Engineer: The target is a STAS/SEC14 domain-containing protein from Bacteria, perhaps a single domain of it: MGKVAEPVAAYVRAPSFDELLKYVSQLNLPELDQFVFRVIALRARRRAPNLSKTETELLMRINQGPPPDIQQRFRKLNSKRKAEKITPDEHQELLALIDRIEQFDVERVKYLAELANLRGTSLKALMKELDIRPPAMA
The starting binder, an 87-residue minibinder, is the first parent sequence: MSKEEKREIIERKYDESSDEYQEIIGDLEAFLDELDIKIEESIEKGDEKKAEKLERIKKIAQQKLVQVEVEHIILYLRYQRKLFLLD
Where do they meet?

Analyst: Mostly along the binder's helix 2. From one end to the other, Q62 lies against target G120 and T121, V66 against A113, A116, N117 and S122, and E69 against S122 and L123, with its side chain hydrogen-bonded to the backbone of L123 and K124. V70 and I73 meet V109, Y76 meets P134, and L77 meets D105 and P135. Binder R81 pairs with D99 and E102, and F84 sits among F74, I98 and M137. From helix 1, E29 pairs with K124. All structures and verdicts here are computed; none comes from experiment.

Engineer: The first step is I74A/R81Y/L85M. In the parent sequence, I74 lightly touches V106, R81 rests on I98 and pairs with D99 and E102, and L85 brushes L95 and I98. Does this weaken or strengthen the association?

Analyst: It weakens it greatly, by prediction, so the parent sequence stays. The model no longer places the binder reliably, leaving no new contacts to read. One likely factor is that tyrosine lacks the positive charge that R81 offers D99 and E102, though three edits are mixed here.

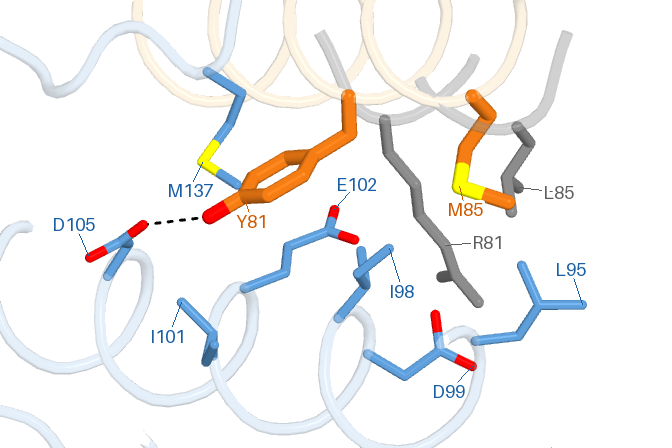
Close-up of R81Y and L85M near target residues L95, I98, D99, E102 and D105, with the old side chains gray, the new ones orange and the target blue. Each close-up shows one of several predicted models, with close polar atoms joined by dashes; the discussion ignores those that don't recur across predictions.

Engineer: Next is E69R alone. E69 touches S122 and L123 and hydrogen-bonds to the backbone of L123 and K124. Is the variant predicted to be the better binder?

Analyst: No, predicted much worse, and the parent sequence is kept. The binding pose becomes unreliable. With only one edit, the loss belongs to position 69: arginine probably brings its positive charge too close to K124 and gives up glutamate's hydrogen bonds.

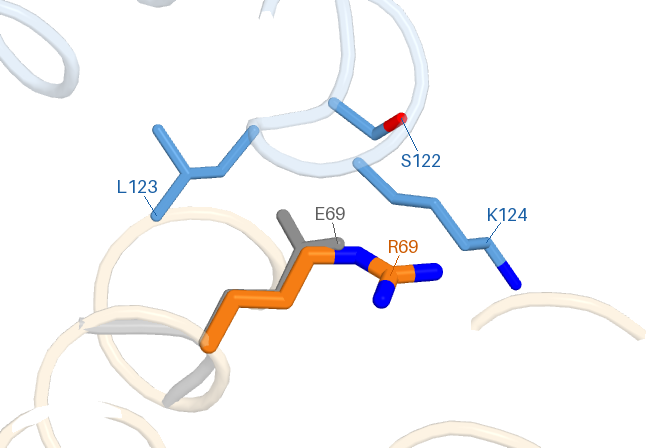
Close-up of E69R, laid onto the earlier design's pose, with target residues S122, L123 and K124.

Engineer: Suppose Q62S/R81Y/L85E were present. Q62 touches G120 and T121, R81 has its acidic partners, and L85 lies lightly by L95 and I98. Would this become a poorer binder?

Analyst: Yes, a far poorer one by prediction; the parent sequence is unchanged. Again there is no dependable pose. L85E likely sets a charge beside greasy L95 and I98, while R81Y removes one that has partners, but the step can't apportion the loss.

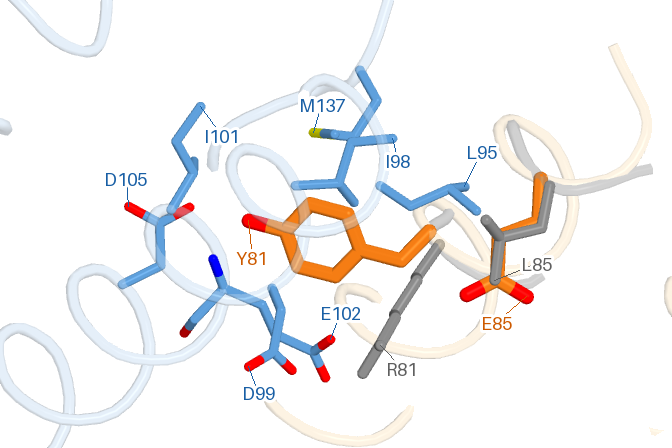
Close-up of R81Y and L85E, laid onto the earlier design's pose, with target residues L95, I98, D99, E102 and D105.

Engineer: Now V66S/R81K/F84E/D87Q. V66 covers A113, A116, N117 and S122; R81 pairs with D99 and E102; F84 touches F74, N78, L94, I98, M137 and the target's own R81; D87 grazes that same target arginine. How would you describe the impact?

Analyst: Strongly negative, most likely, so nothing carries forward. The model can't settle on a pose. Polar serine and charged glutamate probably suit these largely nonpolar contacts poorly. R81K keeps its positive charge, but its own effect is hidden among the others.

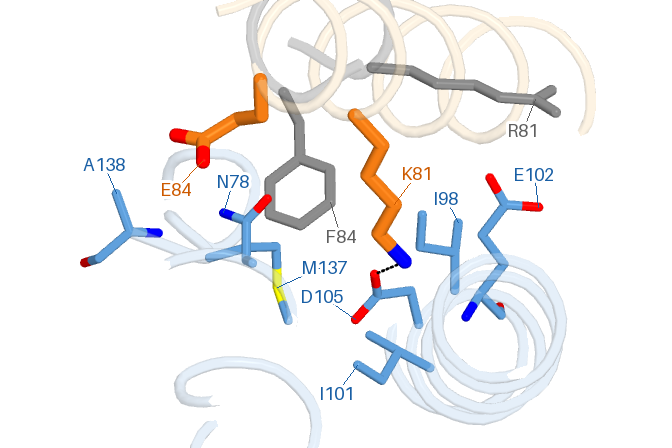
Close-up of R81K and F84E with target residues N78, I98, E102, D105 and M137.

Engineer: The next step is V70I/I73D/Q80I. V70 touches V109, I73 sits against V109, L123 and M127, and Q80 lightly meets A136 and M137. Weaker or stronger?

Analyst: Much weaker, as predicted, and the parent sequence remains. No trustworthy interface survives. I73D is a plausible contributor, since it puts a negative charge among three nonpolar side chains, but it isn't tested alone.

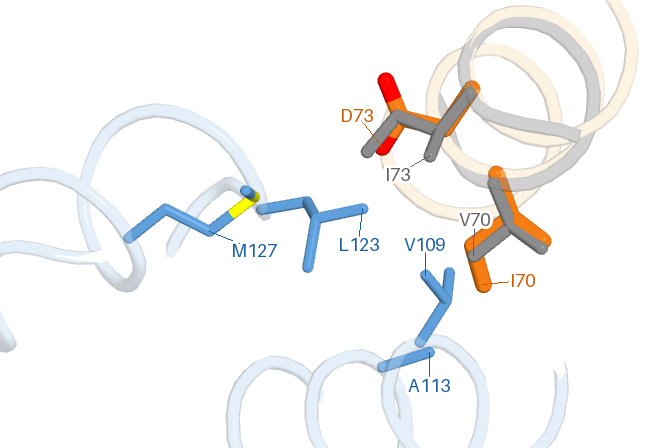
Close-up of V70I and I73D, laid onto the earlier design's pose, with target residues V109, A113, L123 and M127.

Engineer: Then E29D/Q63L/Y76F/R81A. E29 pairs with K124, Q63 lies near N117, Y76 rests on P134, and R81 pairs with D99 and E102. Is this the better binder?

Analyst: No, predicted far worse; all four edits are dropped. The pose is lost to the model's uncertainty. R81A removes a charge that faces two acids, a likely cost, while the shares of the other edits can't be separated.

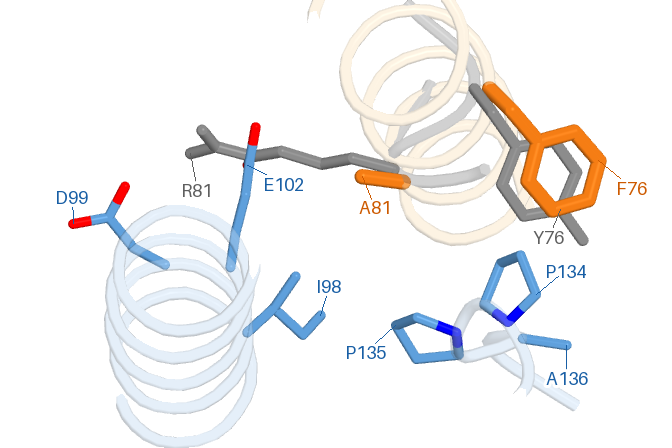
Close-up of Y76F and R81A, laid onto the earlier design's pose, with target residues I98, D99, E102, P134 and P135.

Engineer: Suppose E29Y/L65R/V66E/D87N were present. E29 pairs with K124, L65 lies lightly by S122, V66 covers A113, A116, N117 and S122, and D87 is near target R81. A poorer binder?

Analyst: Yes, a much poorer one in the predictions, so the parent sequence holds. The variant has no well-defined placement. V66E probably hurts by putting a charge against the two alanines, though three other edits accompany it.

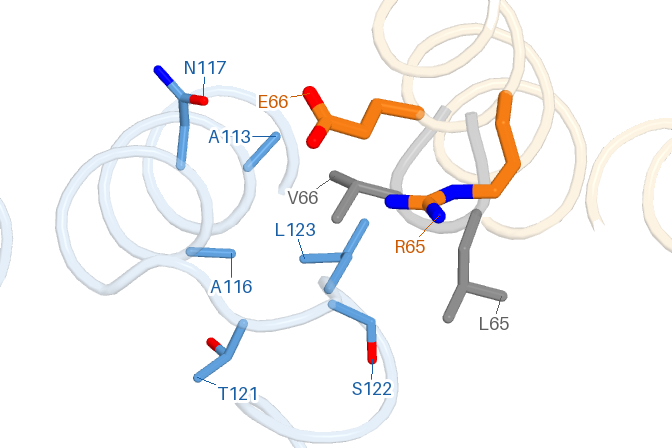
Close-up of L65R and V66E with target residues A113, A116, N117, S122 and L123.

Engineer: What about E29R/L65F/I73K/L85Y? E29 pairs with K124, L65 is near S122, I73 touches V109, L123 and M127, and L85 grazes L95 and I98. What is the impact?

Analyst: Negative by a wide margin, most likely, and the parent sequence stands. Contacts can't be assigned with any confidence. E29R would put like charges together at K124, and I73K would place a charge among nonpolar residues; either could contribute.

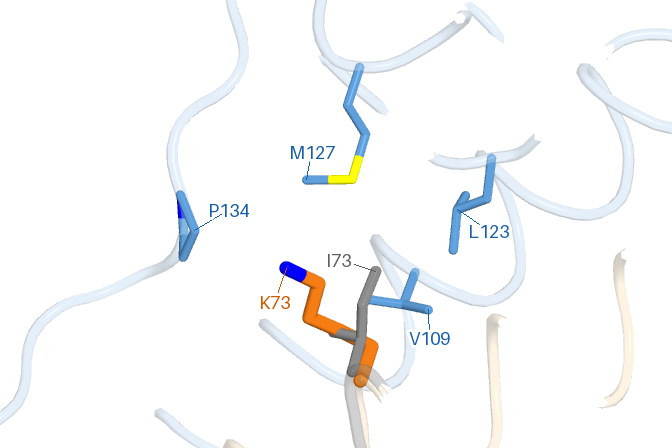
Close-up of I73K with target residues V109, L123, M127 and P134.

Engineer: Now V70A alone, where V70 rests on V109. Does it weaken or strengthen the association?

Analyst: It strengthens it, by prediction, and V70A joins the parent sequence. A70 makes only light contact with V109, A113 and L123, while neighboring I74 now reaches V109. Binder R81 gains contact with E102 but loses I98, and F84 loses F74. The smaller side chain may simply relieve crowding.

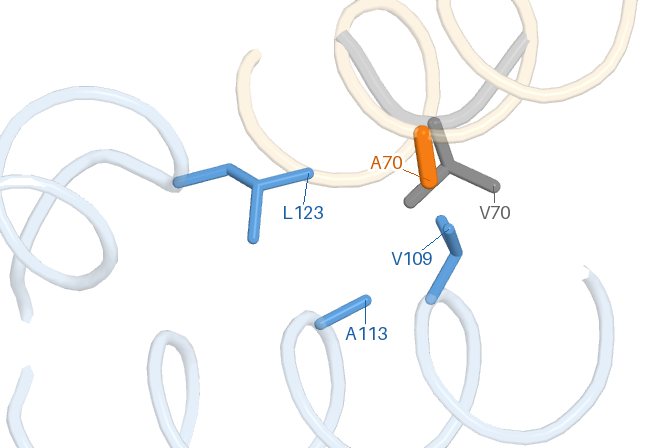
Close-up of V70A with target residues V109, A113 and L123.

Engineer: From there, R78H/L85I/D87N. R78 lies lightly by E102 and V106, L85 by L95, and D87 now pairs with target R81. Is this variant the better binder?

Analyst: Yes, predicted better, and all three edits carry forward. H78 stays near E102, I85 near L95, and N87 near target R81 without the charge pairing. Binder R81 regains I98 and F84 regains F74. These contacts don't show which edit helps.

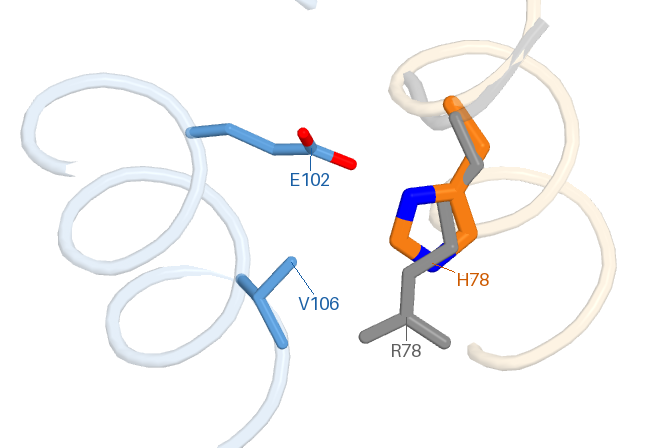
Close-up of R78H with target residues E102 and V106.

Engineer: Suppose K49R were present. K49 has no steady contact with the target. Would the binder become poorer?

Analyst: No, about as good as before, by prediction, so the parent sequence doesn't change. R49 finds no steady target contact either. Swapping one positive charge for another away from the interface plausibly matters little.

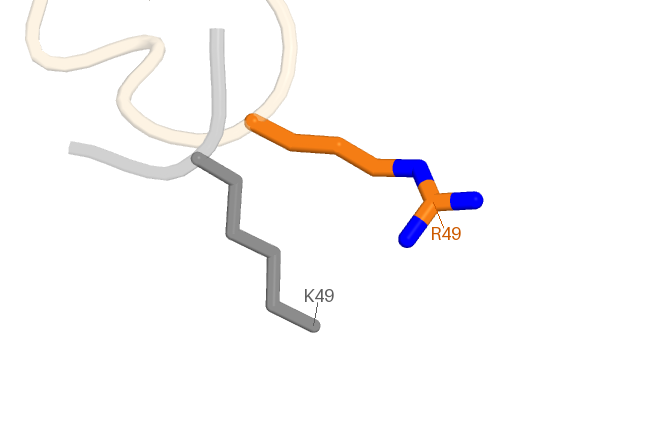
Close-up of K49R, with no target residue near enough to be drawn.

Engineer: Next, V66I/E69V/Q80M/I85F. V66 covers A113, A116, N117 and S122; E69 touches S122 and L123 and hydrogen-bonds to the backbone of L123 and K124; Q80 is near A136 and M137; I85 is near L95. What is the impact?

Analyst: Strongly negative, most likely; the parent sequence is retained. This time the contacts are readable. I66 loses S122, V69 keeps only L123, M80 stays near A136, and I73 loses L123. F85 actually gains firmer contact with L95 and I98. Valine can't replace glutamate's side-chain hydrogen bonds, a likely part of the loss.

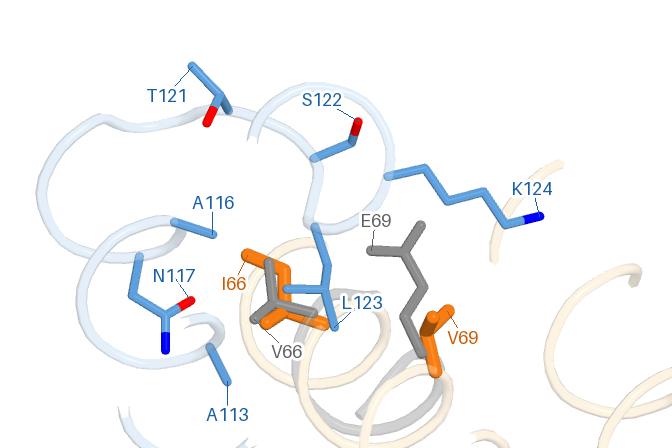
Close-up of V66I and E69V with target residues A113, A116, N117, S122, L123 and K124.

Engineer: Then K49R/E52N/A61V, three positions without steady target contacts. Weaker or stronger?

Analyst: Neither, by prediction, and the parent sequence stays put. The new residues have no steady target contacts either, which probably explains the small effect.

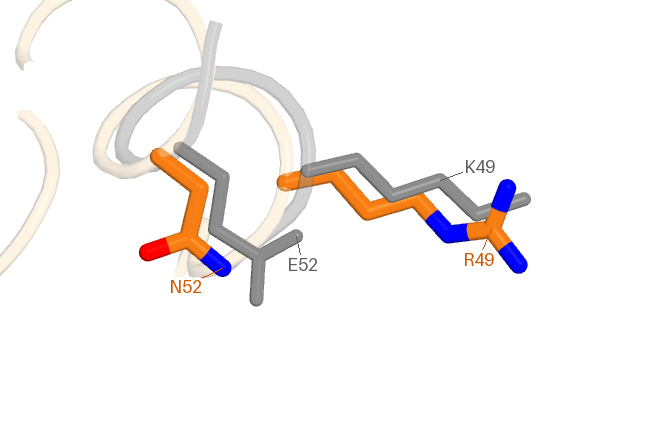
Close-up of K49R and E52N, with no target residue near enough to be drawn.

Engineer: Now V66I/E69D/L77V. V66 and E69 have the contacts just described, and L77 touches D105, V106 and P135. Is it the better binder?

Analyst: No, predicted worse, so these edits are set aside. I66 again loses S122. D69 keeps L123 but loses S122 and the hydrogen bonds, V77 loses V106, and I73 loses L123, though I74 gains K110. Aspartate keeps the charge, but its shorter side chain may not reach as well.

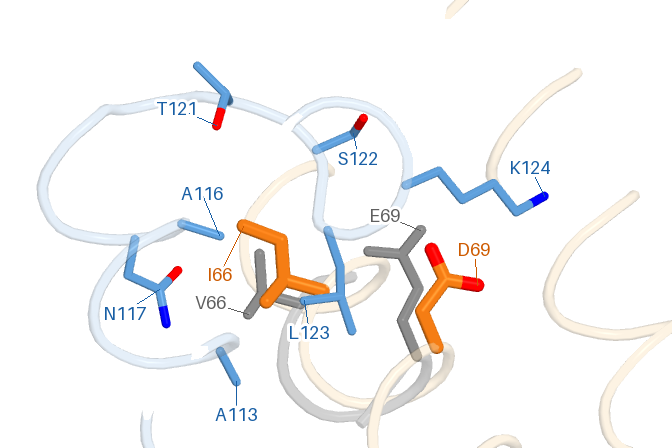
Close-up of V66I and E69D with target residues A113, A116, N117, S122, L123 and K124.

Engineer: Suppose Q62M/I73L/L77T/Q80D were present. Q62 hydrogen-bonds to the backbone of T121, I73 touches V109, L123 and M127, L77 touches D105, V106 and P135, and Q80 lies near A136 and M137. A poorer binder?

Analyst: No, a better one, by prediction, and all four become part of the parent sequence. M62 rests on T121 and S122; L73 keeps V109 and M127 and adds P134 and P135. T77 touches only lightly, but D80 meets A136 and hydrogen-bonds to the backbone of M137. Binder R81 trades D99 and E102 for D105 as its charged partner. The new nonpolar and polar contacts may both help; no single edit earns the credit.

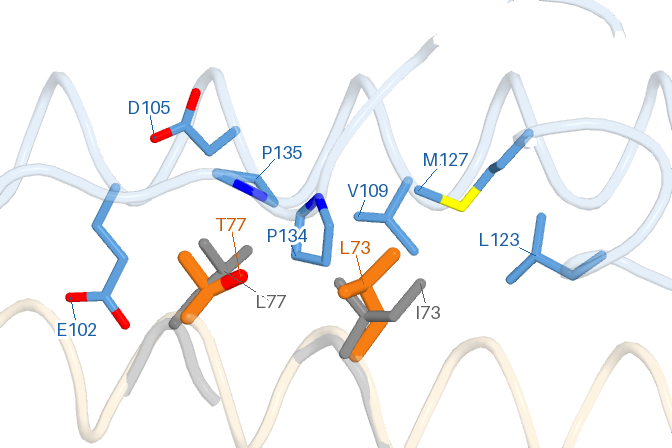
Close-up of I73L and L77T with target residues D105, V109, L123, M127, P134 and P135.

Engineer: And Q63S/I74V/F84W? Q63 lies near N117, I74 touches V106 and V109, and F84 touches F74, I98 and M137, with its backbone hydrogen-bonded to target R81. What is the impact?

Analyst: Strongly negative, most likely, and the parent sequence is kept. S63 and V74 hold their old contacts, but W84 keeps only F74. D80 loses A136 and its hydrogen bond to M137, while Y76 gains hydrogen bonds to the backbone of P135 and M137. Tryptophan's bulk may fit poorly here, though it isn't tested alone.

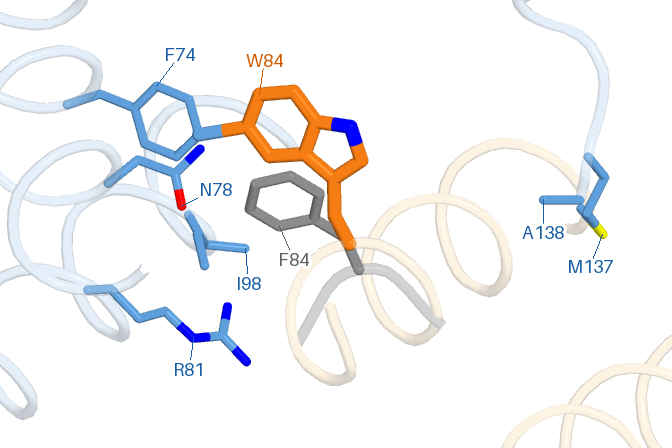
Close-up of F84W with target residues F74, R81, I98 and M137.

Engineer: Which sequence is best overall?

Analyst: The one from the step with Q62M/I73L/L77T/Q80D, which also carries V70A and R78H/L85I/D87N. It is predicted to bind far better than the starting design: MSKEEKREIIERKYDESSDEYQEIIGDLEAFLDELDIKIEESIEKGDEKKAEKLERIKKIAMQKLVQVEAEHLILYTHYDRKLFILN

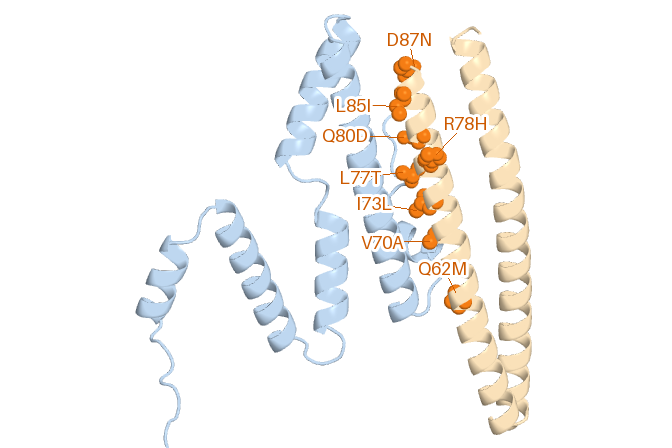
The whole final complex, with the target pale blue, the binder pale orange, and the side chains that differ from the start shown as orange spheres.

Engineer: So what does this target want from a binder?

Analyst: The predictions favor a helix with a nonpolar stripe and well-placed charges. At 66, valine suits the A113/A116 patch; serine, glutamate and isoleucine appear only in losing combinations. At 73, leucine or isoleucine fits, and charged residues look risky. At 84, phenylalanine is the safe choice, since glutamate and tryptophan both sit in losing sets. At 70, small alanine is favored on its own evidence.

Position 69 wants glutamate: arginine fails alone, and valine and aspartate fail in company. Keeping arginine at 81, near D99, E102 and D105, and glutamate at 29, facing K124, is prudent, though neither is tested alone. Methionine at 62, threonine at 77, aspartate at 80 and isoleucine at 85 all come from winning groups, so their separate value is unsettled. Avoid charges against the nonpolar patches, and expect little from changes at 49, 52 and 61, away from the interface.